# Fitting an antibody Fv to a chagasin-domain protein

Our starting design is an antibody Fv that sits mainly on two loops of its target, a proteinase inhibitor I42 chagasin domain-containing protein from Alphaproteobacteria.

Here is the target: MVTEVPKGTSVIGANVGQAIELALPFSGGTGFRWEASDCSGLHIERRGVKPSAGFGGCGRDLFFVTPSRTGDIWLNLQLRAPWLAEPAEVRKIKFEVR

And here is the starting design: VH: QVQLQQSGPRLVRPSQTLSLTCAISGDSISPEIVLESWIRQSPSRGLEWLGRTDLFRRPKNYYAVSVKSRITVNPDTSRNQFTLQLNSVTPEDTALYYCARMEVNIKEARPEEYWGQGTLVTVSS VL: QSALTQPASVSGSPGQSITISCTGTSSDVGKLLYVSWYQQHPDKAPKVLLYDASYRHSGVSSRFSGSKSGNTASLTISGLQAEDQADYHCSSIGSSGRQVFGGGTKLTVL

In silico complex, binder last:
């Protein structure tokens, strides 16, 4: 099941070893991409971009996240371009892992 | 649709400053990010990017290494224009100069990119 | 010297497909982080075809497509037409924010 990541901060309940698919909005051609940063306790696999049909339509940027330990684990997702030092947007997820 | 109209001198003497203006008109896509660039073209070097201003939160300028000691690019949003100054020119700076503007909306719209008509600048005594 | 290498020329017959390569280097601008493709007819300004290696600009025919693999970006023109005869340029922006253009490729339609 794909979980759409909302703006700002959110919470997801999970189990150790449970793969969770995260979806983020994606606009092609801008140079901006979602990046996951600094996350002990999560195995993160970028699953690629699912484009929409037609020119410049919105797609989804997809990540698989698998917790490797119990407890509260934070994931920080940043929308970044290669040449800009600051992210355009940040979304955060607290995983409550059992 | 955005249009870019260039203006500036066609002849500049060696050691002088080359100044070009790019005037912006027409309907914008209401962008979150604007990239305003200067590019030149010559038979010997092809297309050569010179510099760019990125307008996002704070303006930030980028310059090609080859000209960074002599170049200034400036936005001028109050006059709907942007400018290039290139100091201490030599005959090697003879080229067709272009301005370009890229408008970016991160959320939905594809980028739109517009180029001026080109200004041929000759550096000669 | 450009960090991006393009063939000086390519040719094809109407109806064929052709591919123009743009090969980077290990330099910052040569890493192909953000690649654009341009078409330039004689005495005209360049016109953008593709952004970010593969995304077509508004109004650009689907005959133009792009890809990037490893250290090479490619522009493919399918169903070649006489009007496609032009110069084609790639450009790349590096993490420093600096940009370069390739040397350009002259496409001849025979």
């Amino acid at each position: 099941m794909v979980t759409e990541v909302p703006k700002g901060t959110s919470v997801i309940g999970a189990n150790v070893g449970q793969a969770i698919e995260l979806a983020l909005p994606f606009s092609g051609g801008t140079g901006f991409r979602w990046e996951a940063s600094d996350c002990s306790g999560l195995h993160i696999e970028r699953r690629g971009v699912k484009p929409s049909a037609g020119f410049g339509g919105c797609g989804r940027d997809l990540f698989f996240v698998t917790p490797s330990r119990t407890g509260d684990i934070w994931l920080n997702l940043q929308l970044r371009a290669p040449w800009l030092a600051e992210p355009a947007e940040v979304r955060k997820i607290k995983f409550e892992v059992r | 649709q955005v249009q870019l109209q260039q203006s500036g001198p066609r002849l500049v003497r060696p050691s002088q400053t080359l100044s070009l203006t790019c005037a912006i008109s027409g309907d914008s896509i209401s962008p979150e990010i604007v990239l305003e660039s200067w590019i030149r073209q010559s038979p010997s070097r092809g297309l050569e990017w010179l510099g760019r201003t990125d307008l996002f939160r704070r303006p930030k300028n980028y310059y090609a290494v080859s000209v960074k000691s002599r170049i200034t690019v400036n936005p001028d949003t109050s006059r709907n224009q942007f400018t290039l100054q290139l100091n201490s020119v030599t005959p090697e700076d003879t080229a067709l100069y272009y301005c370009a503007r890229m408008e970016v909306n991160i959320k939905e719209a594809r980028p739109e990119e517009y180029w001026g008509q080109g200004t041929l600048v000759t550096v000669s005594s | 010297q450009s960090a991006l290498t393009q063939p000086a020329s390519v040719s094809g017959s109407p109806g064929q497909s052709i591919t123009i390569s743009c090969t980077g280097t290990s330099s910052d601008v040569g890493k192909l982080l953000y690649v654009s493709w341009y078409q330039q007819h004689p005495d005209k300004a360049p016109k953008v075809l593709l952004y970010d290696a593969s995304y077509r600009h508004s109004g650009v025919s689907s005959r133009f497509s792009g890809s990037k693999s490893g250290n090479t970006a490619s522009l493919t023109i399918s169903g070649l037409q006489a009007e496609d005869q032009a110069d084609y340029h790639c450009s790349s922006i590096g993490s420093s924010g600096r940009q370069v253009f390739g040397g350009g490729t002259k496409l001849t339609v025979l």

Numbering runs sequentially along each chain, without an antibody scheme. Light-chain tyrosines lie against the target's glycine-rich stretch, S27 to F32. Both chains meet the other loop, P82 to P87, where heavy-chain R57 pairs with target E86. Every structure and verdict here is a prediction model's reading of the interface, and none is a laboratory measurement.

## Heavy-chain R110M and light-chain Y55S

The starting design is our running best as we begin. Heavy-chain R110 grazes target G28, while light-chain Y55 covers target F26, G28 and G29. With methionine and serine in their places, the score is about level. M110 holds no steady contact and S55 only brushes G29, so the ring seems dispensable in this setting.

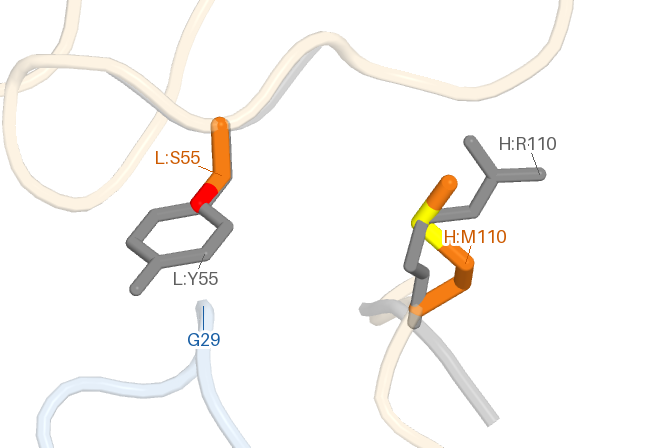
Light-chain Y55S and heavy-chain R110M appear by target G29, the old binder overlaid on the new pose, with old side chains gray, new ones orange and target residues blue. Dashes in these pictures mark polar contacts in a single prediction; some don't hold up in repeat predictions, and the text doesn't count them.

## Heavy-chain R52F and light-chain S95V

Both old residues skim target W83, and light-chain S95 also skims P82. The model finds this mutant about equally likely to bind. F52 stays marginal and V95 loses touch, suggesting that little was at stake.

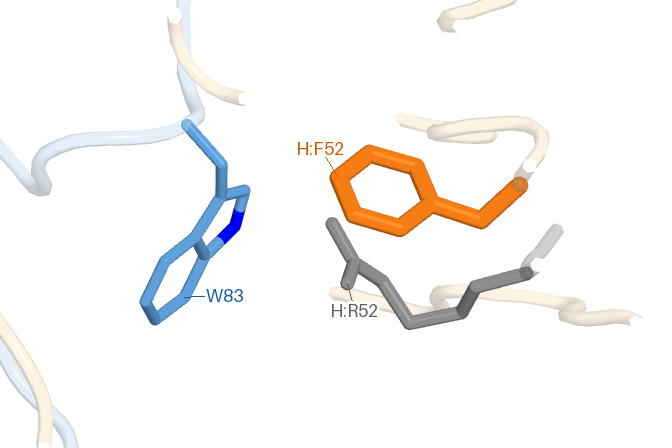
Heavy-chain R52F is shown beside target W83.

## Heavy-chain F56Y and light-chain Y55F

Now one ring gains a hydroxyl and another loses one. Heavy-chain F56 rests on target L84 and A88, and light-chain Y55 on F26, G28 and G29. The score hardly moves. Y56 trades the L84 contact for a hydrogen bond to A88's backbone, and F55 keeps the tyrosine's partners, so that packing apparently needs no hydroxyl.

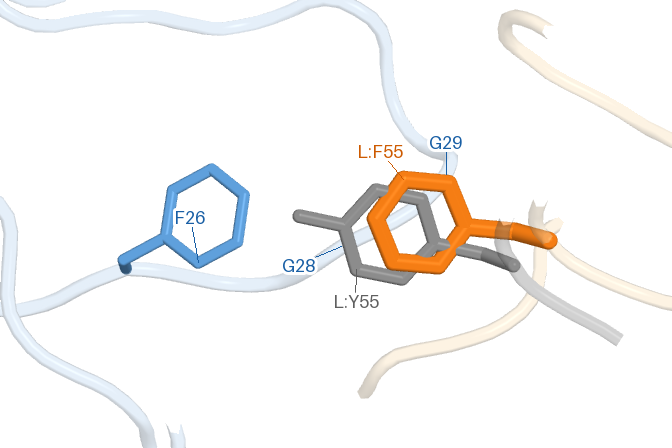
Light-chain Y55F is shown with target F26, G28 and G29.

## Heavy-chain R52V and light-chain Y55S

We shrink heavy-chain R52, at the edge of target W83, and again remove the light-chain ring over F26, G28 and G29. This mutant is less likely to bind, by the model, which cannot place it reliably. Y55S was tolerated earlier, so suspicion falls on the valine or the combination.

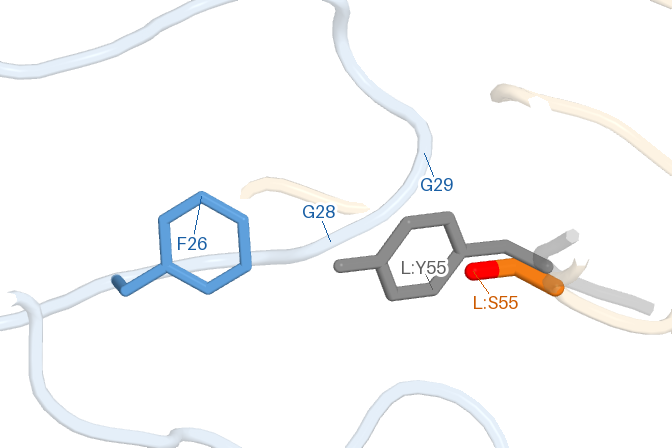
Light-chain Y55S is overlaid on the earlier design's pose, with target F26, G28 and G29.

## Light-chain Y34R and Y51K

Light-chain Y34 hydrogen-bonds to the backbone of target G29 and lies against T30, G31 and W83, while light-chain Y51 also meets G29. Making both positive is inferior by the score, and leaves the pose uncertain. Flexible, charged side chains may be poor substitutes for flat rings against glycines.

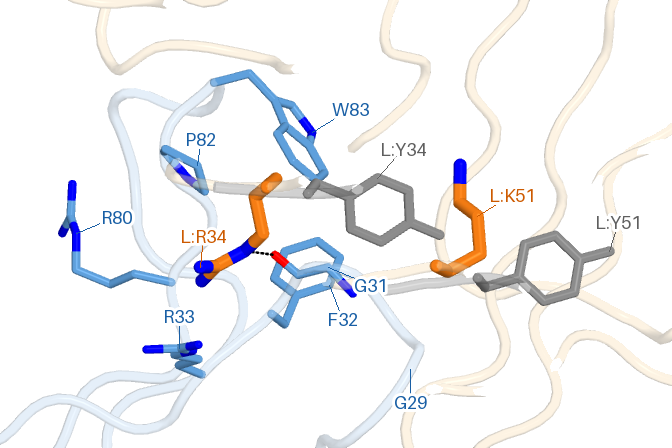
Light-chain Y34R and Y51K appear among target residues including G29, G31, R33 and W83.

## Heavy-chain I33T and light-chain Y34W

Heavy-chain I33, against target F32, becomes smaller and polar, while light-chain Y34, spanning both target loops, grows. By the model, binding becomes less likely. No dependable pose emerges, so lost hydrophobic packing and crowding by tryptophan are only guesses.

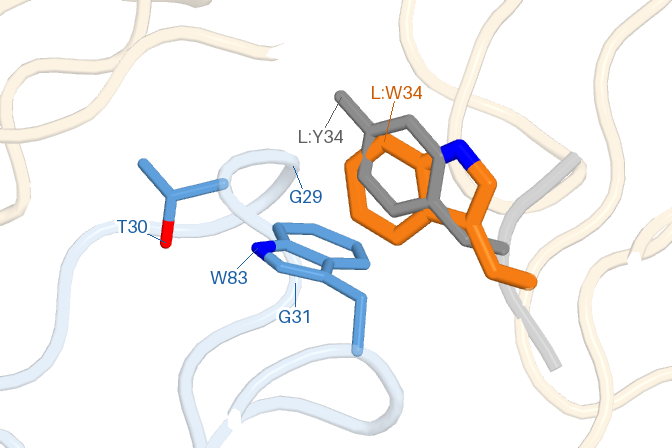
Light-chain Y34W is shown with target G29, T30, G31 and W83.

## Light-chain D52G and G94K

Next, light-chain D52, against target G29, loses its side chain, and light-chain G94, just reaching W83, gains a long one. The result is inferior by the score. With the pose unsettled, contacts cannot tell us which replacement is responsible.

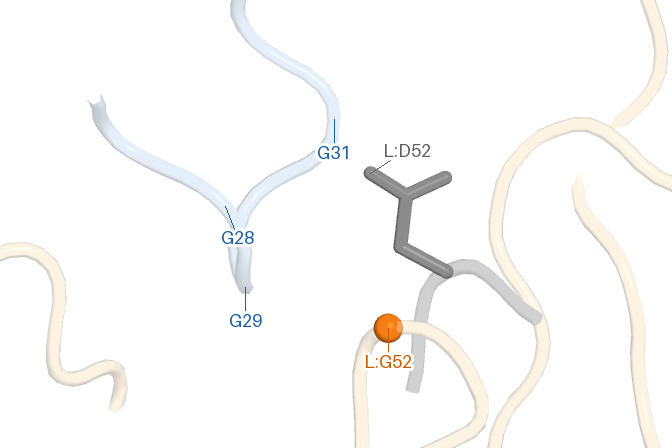
Light-chain D52G is shown near target G28, G29 and G31.

## Light-chain Y34N and G97A

Asparagine replaces the light-chain ring that meets target G29 through G31 and W83, and light-chain G97, grazing W83, gains a methyl group. The model rates this mutant less likely to bind and offers no trustworthy placement. Asparagine may be too small to span the loops.

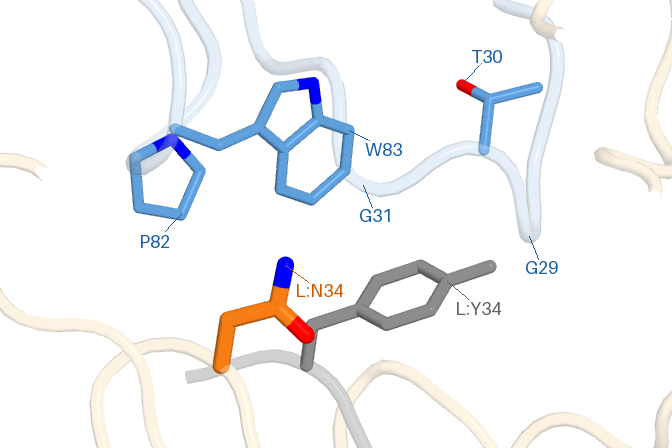
Light-chain Y34N appears with target G29, T30, G31, P82 and W83.

## Heavy-chain K107Y and P111E

Heavy-chain K107 sits near another positive charge, target K7, and heavy-chain P111 leans on G29 and T30. Replacing them gives roughly a tie. Y107 meets target L79 and hydrogen-bonds to E89, while E111 keeps the proline's contacts and bonds to T30's backbone. These additions leave the tie unexplained, and the starting design remains the running best.

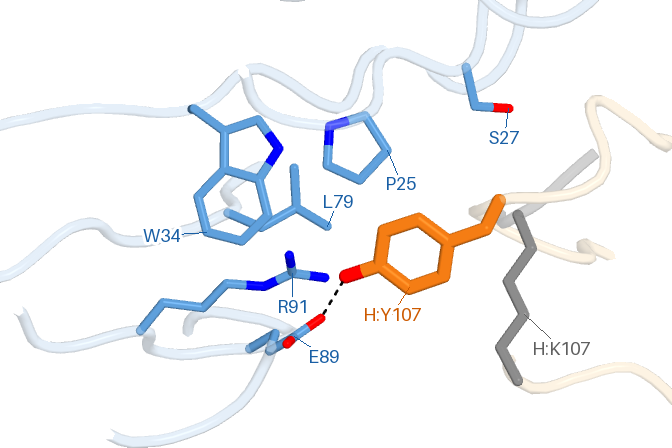
Heavy-chain K107Y appears among target residues including P25, L79 and E89.

## Light-chain Y34F and G97R

Light-chain Y34, hydrogen-bonded to the backbone of target G29, loses its hydroxyl, and light-chain G97, at the fringe of W83, becomes arginine. This mutant is far more likely to bind, by the model, and becomes the running best.

F34 gives up the hydrogen bond but keeps target T30, G31 and W83 and adds P82. R97 lies along target P82 through A85, a reminder that arginine offers a long packing surface as well as a charge. Fuller coverage of that loop plausibly explains the gain, though we cannot credit either replacement alone. Both carry forward.

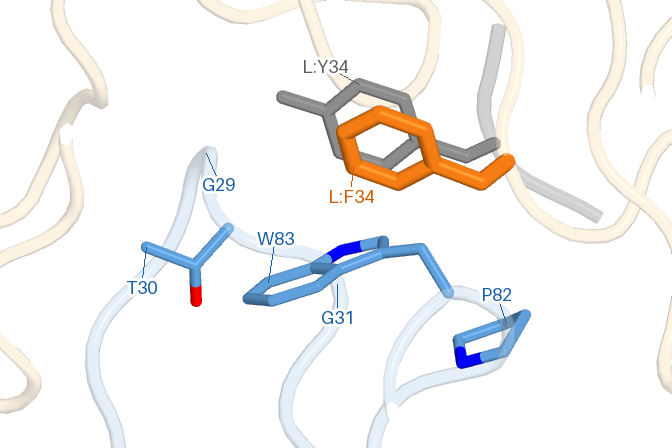
Light-chain Y34F is shown with target G29, T30, G31, P82 and W83.

## Heavy-chain R57S and light-chain Y51N

Heavy-chain R57 makes a salt bridge with target E86 and bonds to P87's backbone, and light-chain Y51 rests on G29. With smaller polar residues, the score roughly matches the running best, which we keep. S57 hydrogen-bonds to E86, and N51 scarcely reaches G29. New bonds from heavy-chain R52 and light-chain D52 to the target backbone may compensate.

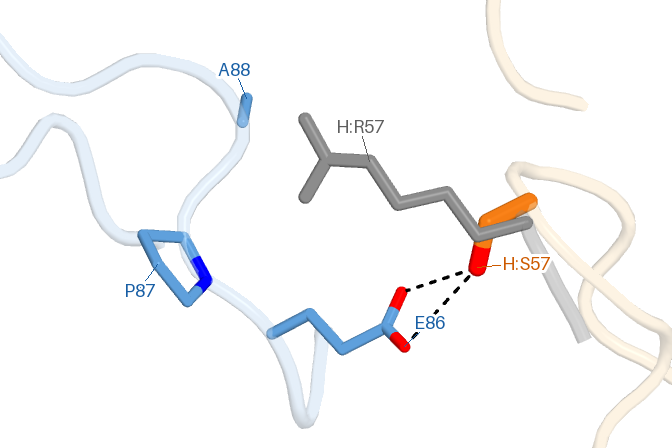
Heavy-chain R57S is shown with target E86, P87 and A88.

## Heavy-chain L35V and light-chain F34L

Both side chains shrink here: heavy-chain L35 touches target W83, and light-chain F34 touches T30, G31, P82 and W83. By the score, the mutant is inferior. V35 still reaches W83, but L34 keeps only W83, suggesting that leucine cannot bridge the loops as the ring does.

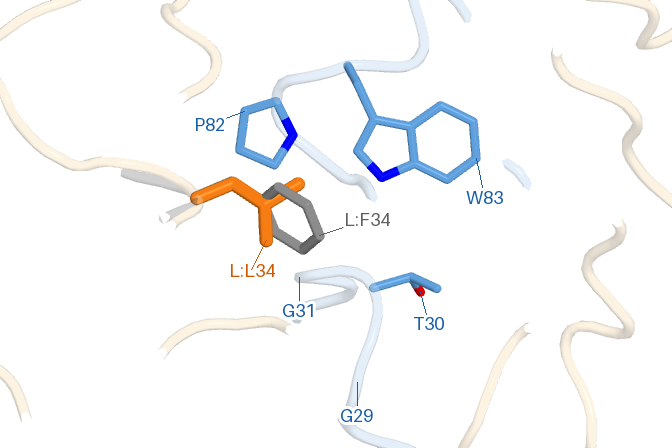
Light-chain F34L appears with target G29, T30, G31, P82 and W83.

## Heavy-chain L35Y and K107Y

Tyrosines replace heavy-chain L35, on target W83, and heavy-chain K107, which lies near target K7 and makes a backbone hydrogen bond to S27. Binding is far less likely, by the model. Y35 packs against and hydrogen-bonds to W83, and Y107 reaches target P25, L79 and E89, yet heavy-chain I33 and M102 lose W83. Since K107Y was tolerated in an earlier setting, the bulkier Y35 may be displacing its neighbours.

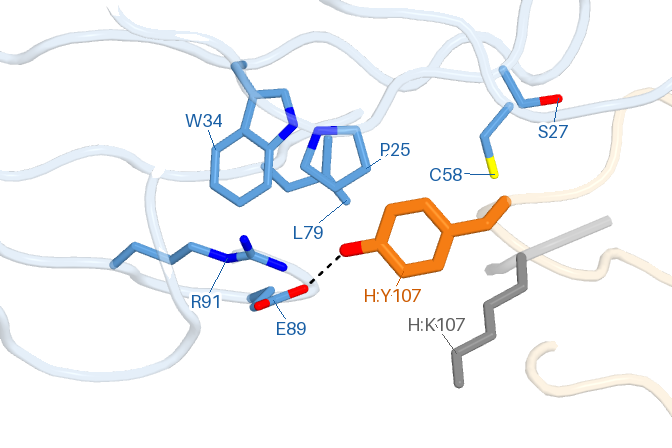
Heavy-chain K107Y is shown among target residues including P25, S27, L79 and E89.

## Heavy-chain D54N and P111M

Heavy-chain D54 lightly touches target L84 and A85, and heavy-chain P111 sits on T30. With asparagine and methionine, the mutant is superior by the score, and both join the running best. N54 hydrogen-bonds to the backbone of target W83, perhaps because its amide can donate a bond where aspartate cannot. M111 keeps T30, while heavy-chain V104 and A109 pick up T30 and S27, respectively. Either replacement could be responsible.

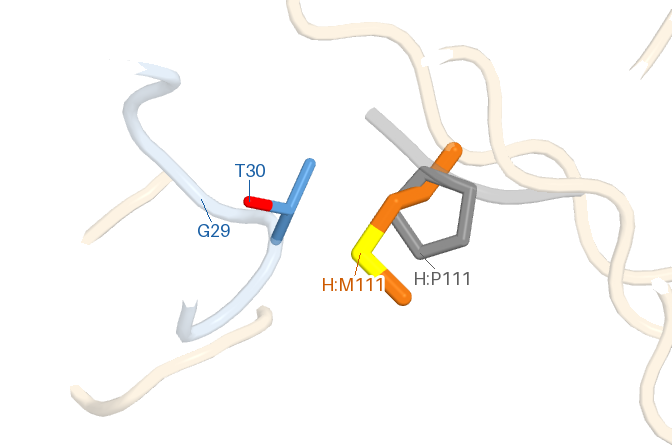
Heavy-chain P111M is shown beside target G29 and T30.

## Heavy-chain R57D and A109K

We reverse the charge of heavy-chain R57, which engages target E86 and the backbone of P87 and A88, and lengthen heavy-chain A109, on S27. The score marks this mutant as far inferior. D57 has no lasting contact, K109 shifts to target F26, and heavy-chain N54 and I106 lose hydrogen bonds. Repulsion from E86 would fit the earlier tolerance of neutral serine, although the lysine may contribute.

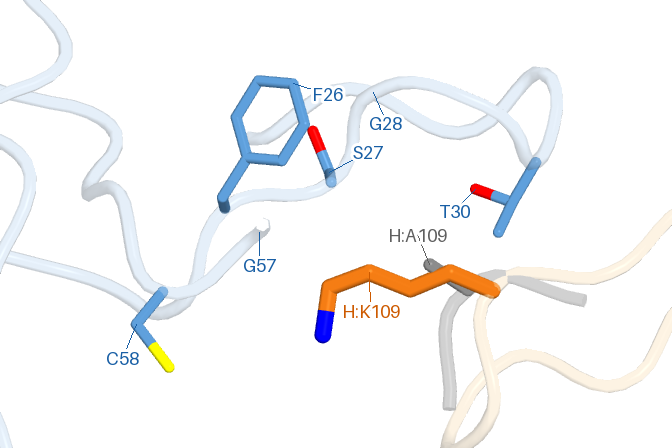
Heavy-chain A109K appears among target residues including F26, S27 and G28.

## Light-chain F34I and Y55L

Light-chain F34 bridges the target loops, and light-chain Y55 covers target F26, G28 and G29. With branched side chains replacing both rings, the model finds binding much less likely. I34 retains only target P82, and L55 only G29. Hydrophobicity alone seems insufficient, and a broad, flat face probably matters.

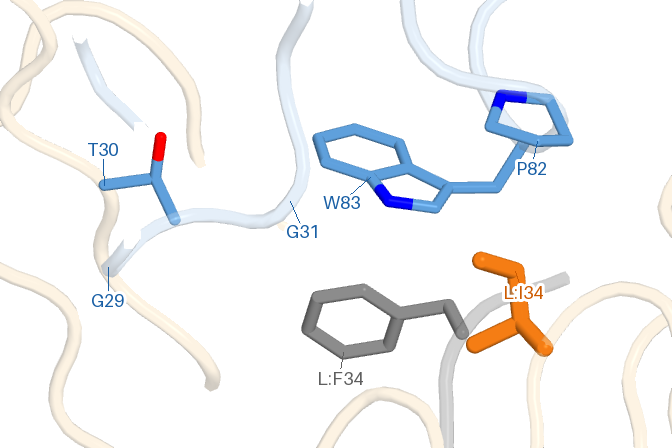
Light-chain F34I is shown with target G29, T30, G31, P82 and W83.

## Heavy-chain L35F and light-chain R97N

Heavy-chain L35 meets target W83, and light-chain R97 runs along W83, L84 and A85. This pair of replacements is inferior by the score. Both new residues touch W83, and N97 bonds to L84's backbone but gives up the packing on L84 and A85. The cost may lie in that shorter reach or in the bulk of F35.

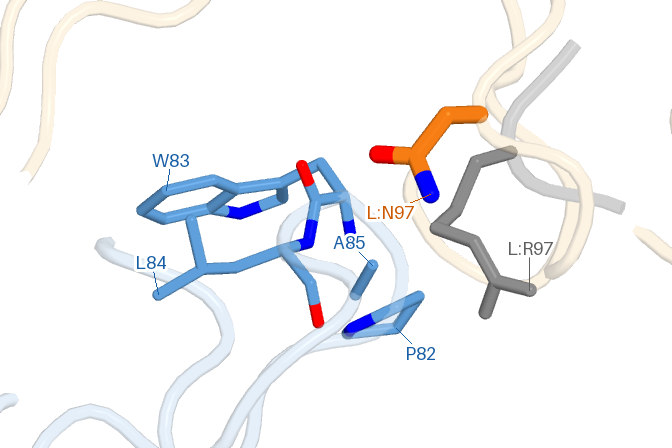
Light-chain R97N appears with target P82, W83, L84 and A85.

## What this target wants

The overall best carries light-chain Y34F and G97R with heavy-chain D54N and P111M. By the model, it is far more likely to bind than the start, and its predicted interface is moderately confident.

Here is its sequence: VH: QVQLQQSGPRLVRPSQTLSLTCAISGDSISPEIVLESWIRQSPSRGLEWLGRTNLFRRPKNYYAVSVKSRITVNPDTSRNQFTLQLNSVTPEDTALYYCARMEVNIKEARMEEYWGQGTLVTVSS VL: QSALTQPASVSGSPGQSITISCTGTSSDVGKLLFVSWYQQHPDKAPKVLLYDASYRHSGVSSRFSGSKSGNTASLTISGLQAEDQADYHCSSIGSSRRQVFGGGTKLTVL

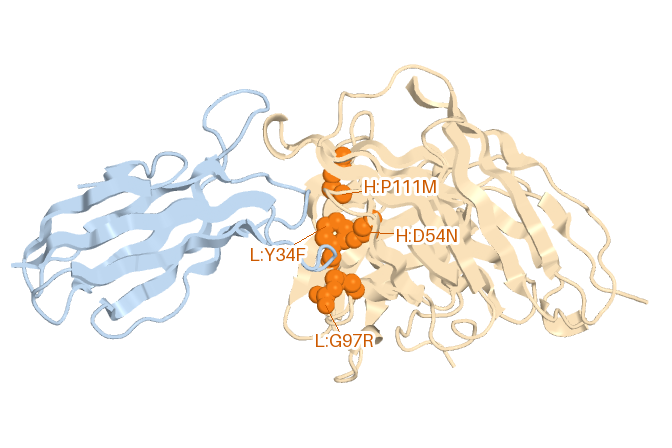
The whole final complex shows the target in pale blue, the binder in pale orange and side chains differing from the start as orange spheres.

The predictions favor a binder that surrounds target W83 and lays flat rings against the glycine-rich loop. On the light chain, that means phenylalanine at 34 to bridge the loops and a long arginine at 97 to follow target W83 through A85. A ring at light-chain 55 gives the broadest contact there, although one mutant tolerates its loss.

On the heavy chain, they favor leucine at 35 against W83, asparagine at 54 for its backbone, and methionine at 111 on target T30. Heavy-chain 57 suits a side chain that can bond to target E86, such as arginine or serine.

They disfavor an acid facing E86, a non-aromatic residue or tryptophan at light-chain 34, and rings at heavy-chain 35. These preferences are inferred from paired replacements, so hold each loosely. And judge a new hydrogen bond by what happens around it, because the predictions can penalize a mutant that gains one while losing packing on W83.